# Design review: a minibinder for a Knr4/Smi1-like protein

The target is a Knr4/Smi1-like domain-containing protein from Gammaproteobacteria.

Target sequence: MYCFPPSGLPEISGEHSLPEDLKEFYRECGGIKFFVGTDYAMEIVSPDNLVSSNPVILPEGWEEYIPENDISNDWYIIAEAGSEQRISIGLGENRIGKCYDSFWDIHASPGECPVLALSFSELLENIFNCKGGYWFWLADDFSNLDDAYD

Starting binder sequence: MSRPERKAKLNDAAIHLRGVVYQLMMEEEPDAEAMARATASALDSLIEGGFYEEAERIKEEALKAIRGGLTKEEFREVAFAIFEQLRRARRKLR

The two are predicted to dock like this:
């Protein structure tokens, strides 16, 4: 595990909020790299890379297939891994702090998009506890919490 | 093969197919050779993961685009058809 020096809080839309556990994290740490040198290495993004998920993940022109008020419009990239695996965190008033599997073909897909954690703190704990064997949500003993759209 | 290993193979295929879908959705003239290489790599991973029906359907759709002569709307239809096969494969792992 490698923790980067703090670099401030992310700048996000005025319609969104950082939950307190994420703010506390960024005050102490500017991102974390986990399991470096393995196939399942993962990173909590720096504040500068906490950006809206949809423009990063969706092909141009594909945004028109996302409903205007879709919950994914509140999602920001919180973690990245190899093969362009991403995890989103919701920063809207509803579902604040929940983390989602945002692999490009899973992202924002009702019925196919699992919740991976109920808060940023739980996300960190899930990453720590998997010990680098697989990404934690791939483990046979991981219980999916819900679909993102339930 | 275990569920995590099959999911990893599906993720590998999806990475290659992201490039194909992006070409079909965004490029005025998609690069047929690049799409053919990416499709071949995706098919290898799908087959290793046991997603045979999806591999066959993706191959059929990608070949329409690789042969050329499609309108922009037809390219987009191919892109969505490939995406639908990835979704179908994902559901097999649930």
């Amino acid at each position: 595990m490698y923790c980067f020096p703090p670099s401030g809080l992310p700048e996000i839309s005025g319609e969104h909020s950082l939950p307190e556990d994420l703010k506390e994290f960024y005050r102490e740490c500017g991102g974390i790299k986990f399991f470096v040198g393995t196939d399942y290495a993962m990173e909590i993004v720096s504040p500068d890379n906490l950006v809206s998920s949809n423009p990063v993940i969706l092909p141009e022109g594909w945004e028109e297939y996302i409903p205007e008020n879709d919950i994914s419009n509140d999602w920001y990239i919180i973690a990245e891994a190899g093969s362009e695996q991403r995890i989103s965190i919701g920063l809207g008033e509803n579902r604040i702090g929940k983390c989602y599997d945002s692999f490009w073909d899973i992202h924002a897909s009702p019925g196919e998009c699992p919740v991976l954690a109920l808060s940023f703190s739980e996300l960190l704990e899930n990453i720590f506890n998997c010990k680098g064997g697989y990404w934690f949500w791939l483990a046979d003993d991981f219980s999916n919490l819900d679909d993102a759209y339930d | 093969m275990s569920r995590p290993e099959r999911k990893a193979k599906l993720n590998d295929a999806a990475i290659h197919l992201r490039g194909v879908v992006y070409q079909l959705m965004m490029e005025e003239e998609p690069d047929a050779e690049a799409m053919a290489r990416a499709t071949a790599s995706a098919l290898d991973s799908l087959i290793e993961g046991g997603f045979y029906e999806e591999a066959e359907r993706i191959k059929e759709e990608a070949l329409k685009a690789i042969r050329g002569g499609l309108t922009k709307e037809e390219f987009r239809e191919v892109a969505f058809a490939i995406f639908e096969q990835l979704r179908r494969a994902r559901r097999k792992l649930r």

All structures and binding effects here are predictions rather than measurements, and they may be mistaken.

## 1. Arginine 91 to tryptophan

Changing arginine 91 to tryptophan in the binder's fourth helix is predicted to be deleterious. Arg91 forms a salt bridge with target Glu112, whereas tryptophan only grazes that residue and Gly111. The ring appears to give up a charge pair without finding useful packing, and the starting design stays.

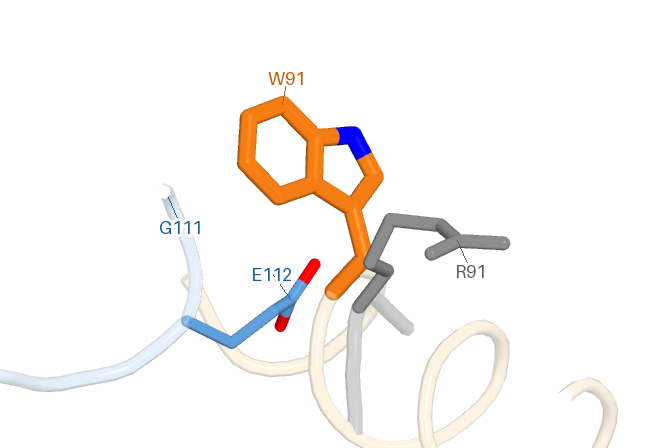
Binder arginine 91 (gray) to tryptophan (orange), with target Gly111 and Glu112 (blue). Dashes in these pictures mark polar contacts in a single prediction; a bond that most other predictions lack is treated as absent in the text.

## 2. Tyrosine 22 to glutamate

With tyrosine 22 to glutamate in the binder's first helix, predicted binding is greatly improved. Both side chains rest against target Pro59, but the hydrogen bond to the target backbone moves from Ile57 to Glu60. Binder Arg18 leaves its salt bridge with target Glu84, meets Pro59 and hydrogen bonds to the backbone of Ile57 and Leu58. Removing the ring may let the arginine reach this loop, outweighing the contacts that binder Met26 loses there. Glu22 is carried forward.

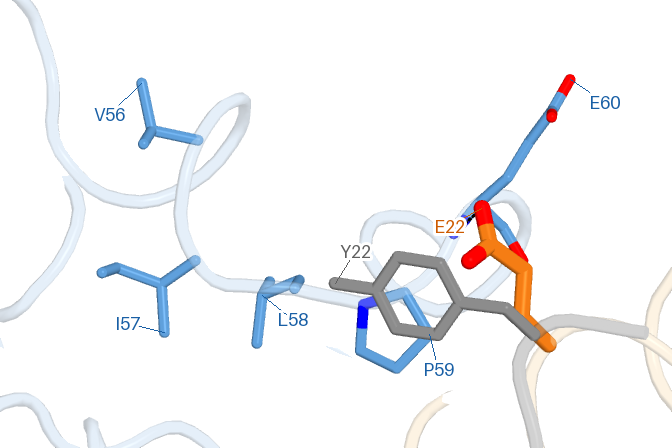
Binder tyrosine 22 to glutamate, with target Val56 through Glu60.

## 3. Methionine 25 to asparagine

The predicted effect of methionine 25 to asparagine, in the binder's first helix, is negative. Methionine lies against target Trp62 and Tyr65, and asparagine exchanges these contacts for a hydrogen bond to the backbone of Glu60. A short polar side chain probably covers the aromatic rings poorly, so Met25 stays.

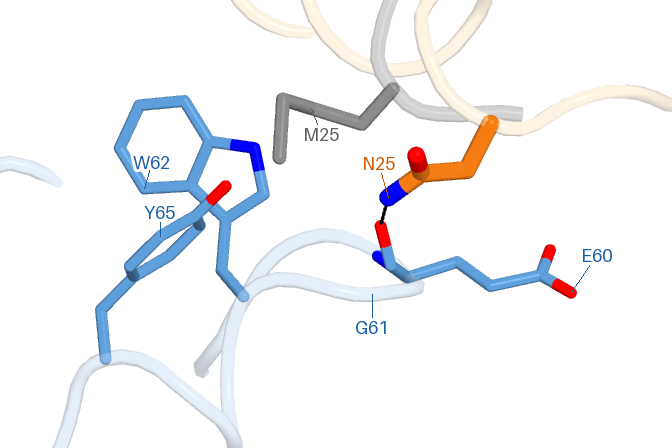
Binder methionine 25 to asparagine, with target Glu60, Gly61, Trp62 and Tyr65.

## 4. Isoleucine 15 to histidine and arginine 90 to lysine

This candidate pairs isoleucine 15 to histidine in the first helix with arginine 90 to lysine in the fourth, and predicted binding is sharply reduced. Binder Ile15 touches target Ser83 and Phe103, while histidine meets Glu84 instead. Lysine preserves the arginine's salt bridge to target Asp105 and its contact with Ile106. Lost hydrophobic contact with Phe103 is a plausible cause, but neither substitution is tested alone. Both are dropped.

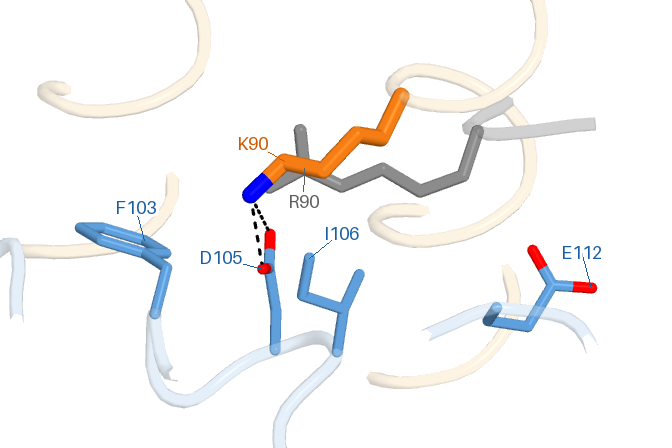
Binder arginine 90 to lysine, with target Phe103, Asp105, Ile106 and Glu112.

## 5. Alanine 79 to tyrosine

In the binder's fourth helix, alanine 79 to tyrosine is predicted to be highly damaging. Tyrosine makes fuller contact with target Trp62 than alanine does, but binder Val21 loses that tryptophan, and binder Arg18 loses target Leu58 and Pro59. The added ring may crowd an already occupied surface. Ala79 is retained.

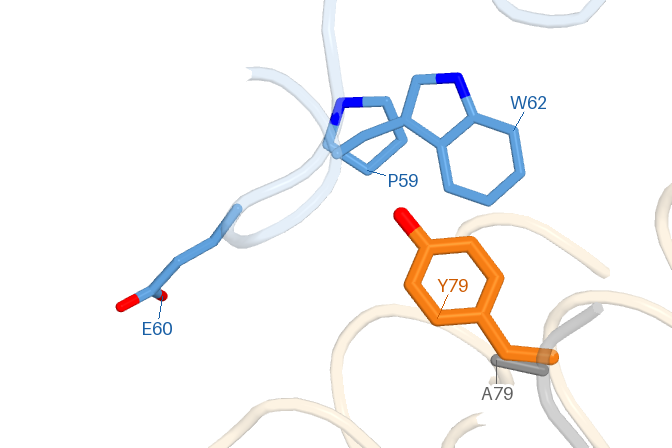
Binder alanine 79 to tyrosine, with target Pro59, Glu60 and Trp62.

## 6. Arginine 90 to proline

Changing binder arginine 90 to proline has a strongly negative predicted effect. Arginine pairs with target Asp105 and touches Ile106; the proline candidate cannot be placed reliably on the target, so its contacts are unknown. Proline lacks both the charge and a backbone amide hydrogen, and probably disturbs the fourth helix. It is not adopted.

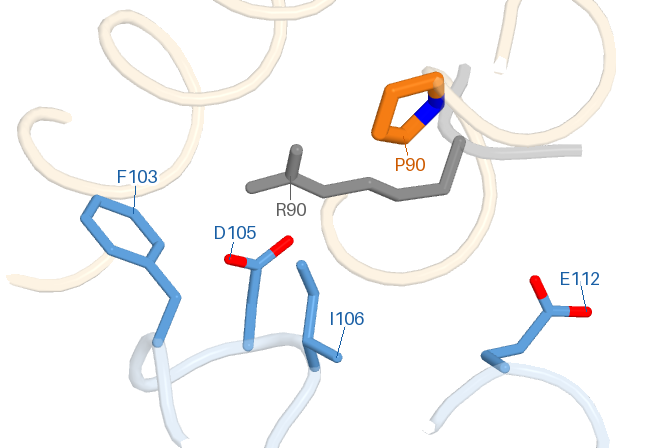
Binder arginine 90 to proline, overlaid on the earlier design's pose, with target Phe103, Asp105, Ile106 and Glu112.

## 7. Leucine 17 to tyrosine and phenylalanine 83 to tryptophan

Together, leucine 17 to tyrosine in the first helix and phenylalanine 83 to tryptophan in the fourth are predicted to be severely deleterious. Binder Leu17 skims target Trp104, while tyrosine finds no consistent partner. Binder Trp83 keeps the phenylalanine's contacts with target Trp62 and Asp105 but loses Trp104, which also loses its backbone hydrogen bond with binder Ala14. Extra bulk at either position could spoil the fit around this tryptophan, and neither substitution is kept.

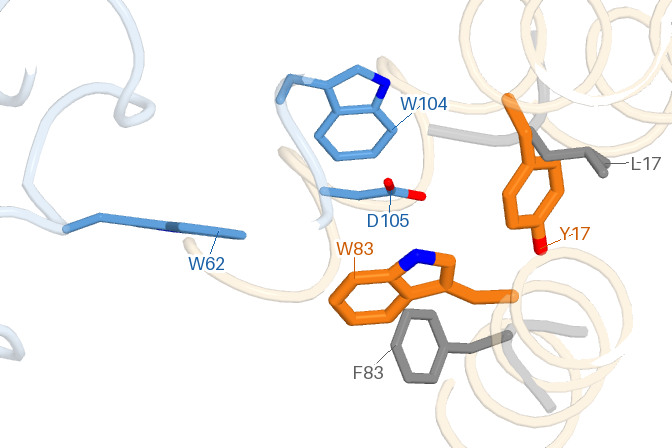
Binder leucine 17 to tyrosine and phenylalanine 83 to tryptophan, with the old binder overlaid on the new pose beside target Trp62, Trp104 and Asp105.

## 8. Alanine 8 to leucine

Early in the binder's first helix, alanine 8 to leucine is predicted to be beneficial. Alanine has no lasting contact, whereas leucine reaches target Tyr40, Tyr134 and Leu138. Binder Arg3 also gains a salt bridge to target Asp140. The longer side chain likely covers a hydrophobic patch beyond alanine's reach, and this candidate becomes the best design so far.

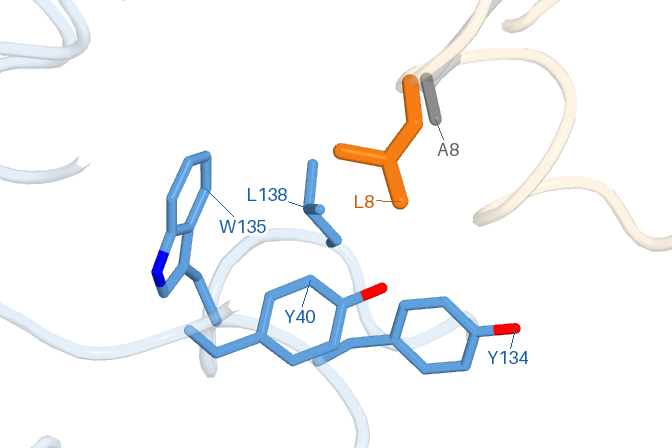
Binder alanine 8 to leucine, with target Tyr40, Tyr134, Trp135 and Leu138.

## 9. Leucine 86 to arginine

With leucine 86 to arginine in the binder's fourth helix, predicted binding is greatly reduced. Leucine sits against target Trp104 and Asp105; arginine forms a salt bridge with the aspartate but leaves the tryptophan. The charge pair seems a poor exchange for nonpolar contact with that ring, so Leu86 remains.

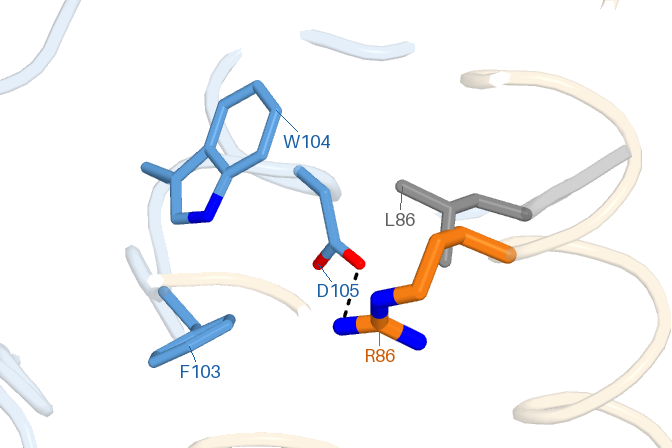
Binder leucine 86 to arginine, with target Phe103, Trp104 and Asp105.

## 10. Glutamate 22 to lysine and arginine 87 to alanine

Combining glutamate 22 to lysine in the first helix with arginine 87 to alanine in the fourth is predicted to be very damaging. Lysine loses the glutamate's hydrogen bond to the backbone of target Glu60 and only brushes Pro59. Binder position 87 has marginal contact with target Glu112 before and after. The contacts point toward position 22, though the pairing leaves that uncertain, and both substitutions are discarded.

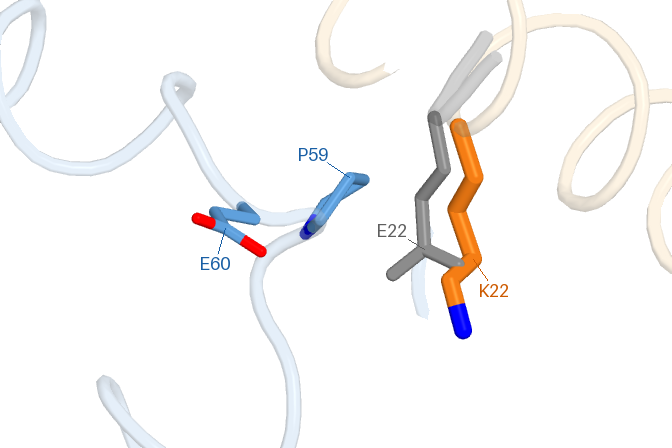
Binder glutamate 22 to lysine, with target Pro59 and Glu60.

## 11. Valine 21 to lysine

For valine 21 to lysine in the binder's first helix, the predicted effect is strongly negative. Valine fits against target Pro59 and Trp62, while lysine keeps only Trp62. Binder Ala14 also loses its hydrogen bond to target Trp104, and binder Ile15 loses target Phe103. A long charged side chain in this nonpolar spot may unsettle the helix's fit. Val21 stays.

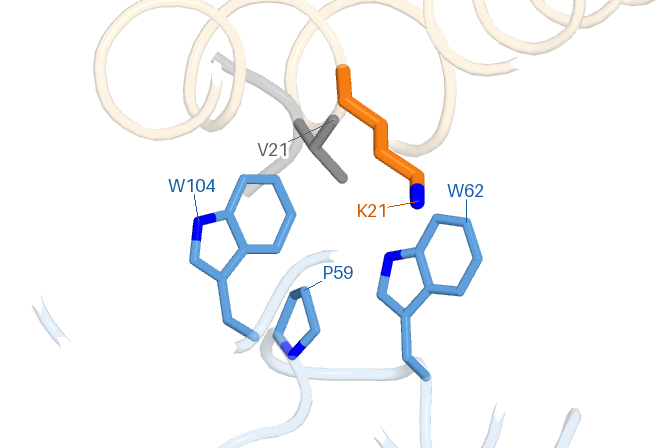
Binder valine 21 to lysine, with target Pro59, Trp62 and Trp104.

## 12. Arginine 94 to valine

At the binder's C-terminus, arginine 94 to valine is predicted to be neutral. The salt bridge to target Glu112 disappears and valine finds no stable contact, while binder Arg87 moves against that glutamate. A terminal charge pair probably adds little with other arginines nearby. The best design so far keeps Arg94.

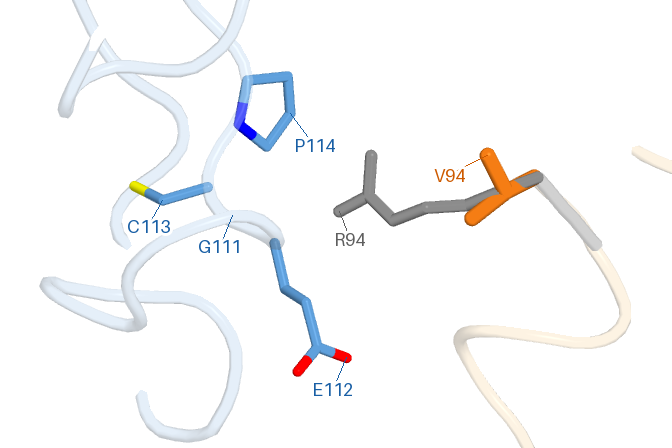
Binder arginine 94 to valine, with target Gly111 through Pro114.

## 13. Serine 2 to tryptophan and arginine 94 to histidine

With serine 2 to tryptophan and arginine 94 to histidine, at opposite ends of the binder, predicted binding is essentially unchanged. Serine hardly reaches target Tyr134, whereas tryptophan lies against it and hydrogen bonds to Asp140. Histidine replaces the salt bridge to target Glu112 with a hydrogen bond, and binder Arg3 and Arg91 lose their salt bridges too. Gains and losses may cancel, or the ends may matter little. Neither substitution is carried forward.

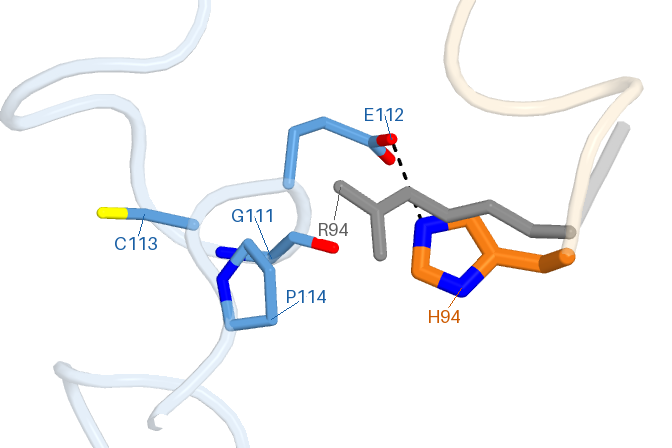
Binder arginine 94 to histidine, with target Gly111 through Pro114.

## 14. Methionine 25 to tyrosine

Changing binder methionine 25 to tyrosine is predicted to be deleterious. Tyrosine preserves the contact with target Trp62, adds Gly61 and Tyr65, and hydrogen bonds to Glu64 and Tyr65, so the contacts do not explain the result. Taken with the asparagine candidate, it suggests a preference for a flexible nonpolar side chain. Met25 is retained.

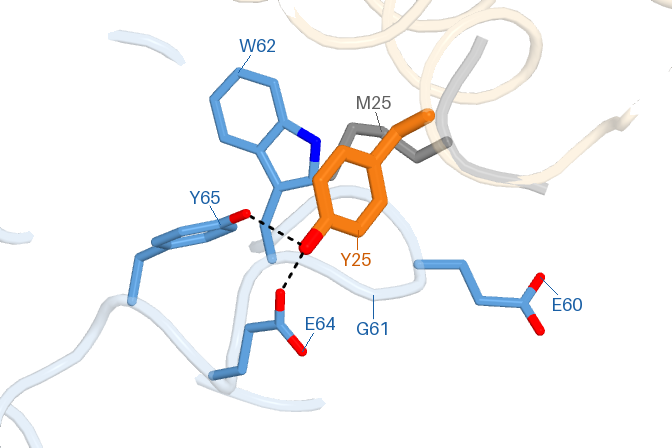
Binder methionine 25 to tyrosine, with target Gly61, Trp62, Glu64 and Tyr65.

## 15. Arginine 90 to methionine

When binder arginine 90 changes to methionine, predicted binding is reduced. The salt bridge to target Asp105 is lost, leaving only faint contact with it and Ile106. Binder Pro4 and Glu5 gain backbone hydrogen bonds with target Tyr40, but these apparently do not offset the missing charge. Arg90 stays.

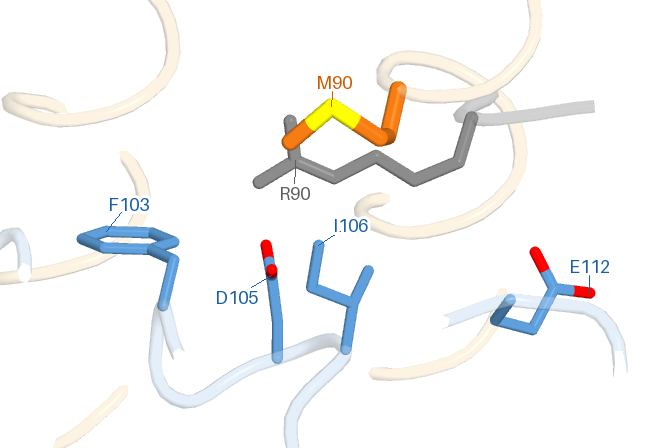
Binder arginine 90 to methionine, with target Phe103, Asp105, Ile106 and Glu112.

## 16. Arginine 87 to lysine

Arginine 87 to lysine, in the binder's fourth helix, is predicted to be tolerated, with no clear gain. Arginine lightly touches target Pro110 and Glu112, and lysine settles closer against the glutamate. Both offer a positive charge near an acidic residue, which may make them interchangeable here. The best design so far is unaltered.

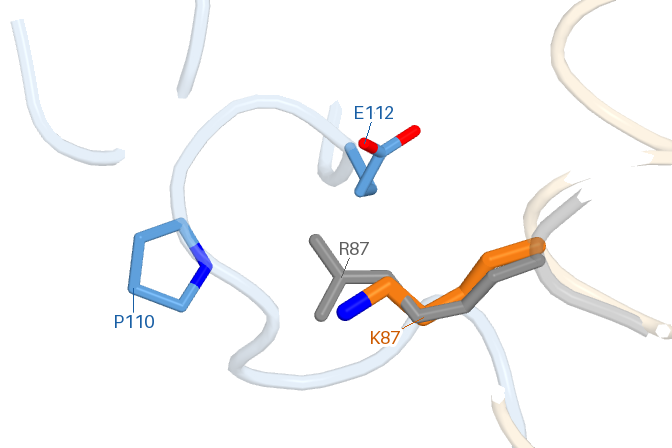
Binder arginine 87 to lysine, with target Pro110 and Glu112.

## 17. Lysine 7 to threonine and phenylalanine 83 to valine

Together, lysine 7 to threonine in the first helix and phenylalanine 83 to valine in the fourth are predicted to be advantageous. Threonine keeps the lysine's contact with target Leu138, while valine retains target Trp62 and Trp104 but releases Asp105. Binder Pro4 gains a backbone hydrogen bond with target Tyr40, and binder Leu8 exchanges target Leu138 for Asp39. Smaller side chains may let the helices seat better, although neither substitution can be credited alone. Both are carried forward.

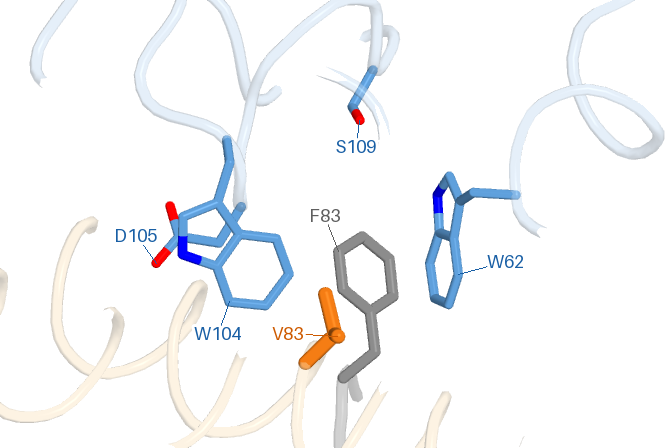
Binder phenylalanine 83 to valine, with target Trp62, Trp104, Asp105 and Ser109.

## 18. Alanine 14 to phenylalanine and leucine 86 to arginine

The predicted effect of alanine 14 to phenylalanine in the first helix with leucine 86 to arginine in the fourth is strongly negative. Phenylalanine keeps the alanine's contacts with target Phe103 and Trp104, including the backbone hydrogen bond. Arginine again pairs with target Asp105 and abandons Trp104. Because that substitution is predicted to be very damaging alone in candidate 9, the phenylalanine's own effect is unclear. Neither is kept.

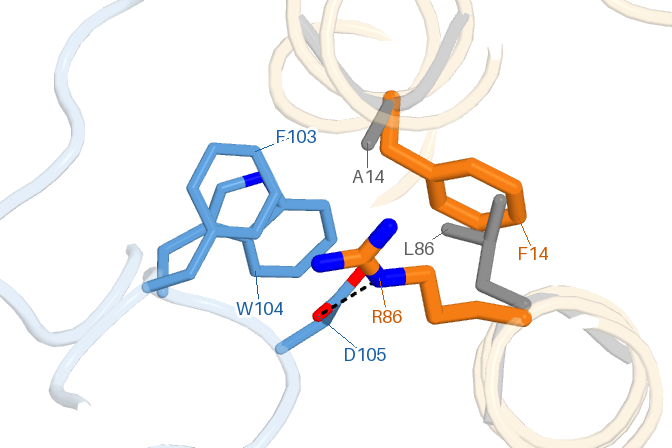
Binder alanine 14 to phenylalanine and leucine 86 to arginine, with target Phe103, Trp104 and Asp105.

## The best design and what the target favors

The best design overall carries lysine 7 to threonine, alanine 8 to leucine, tyrosine 22 to glutamate and phenylalanine 83 to valine. Its predicted binding is greatly improved over the start, and its interface is modelled with confidence.

Final binder sequence: MSRPERTLKLNDAAIHLRGVVEQLMMEEEPDAEAMARATASALDSLIEGGFYEEAERIKEEALKAIRGGLTKEEFREVAFAIVEQLRRARRKLR

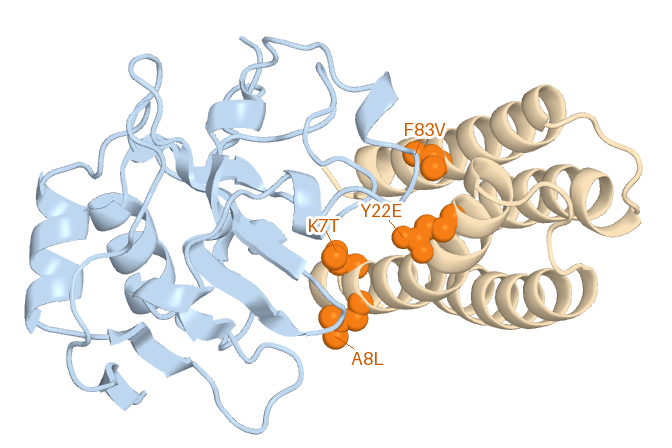
The whole final complex, with the target pale blue, the binder pale orange and side chains that differ from the start as orange spheres.

The predictions favor nonpolar cover for target Trp62, Phe103 and Trp104, supplied by binder Ala14, Val21, Met25, Phe80, Val83 and Leu86 on the first and fourth helices. A leucine at binder position 8 extends that cover toward target Tyr40 and Trp135.

Among polar contacts, they favor binder Glu22 and Arg18 hydrogen bonding to the target backbone between Ile57 and Glu60. The alternative pairing of Arg18 with target Glu84 recurs in several poor candidates and may signal a worse fit. Arginines at binder positions 90 and 91 suit target Asp105 and Glu112, while binder position 87 accepts lysine and the chain ends tolerate change.

The predictions disfavor positive charge at binder positions 21 and 86, and probably at 22, along with a large ring at 79 or 91, asparagine or tyrosine at 25, and proline at 90. Around the target's tryptophans, they favor keeping well-fitted nonpolar side chains over adding hydrogen bonds or salt bridges.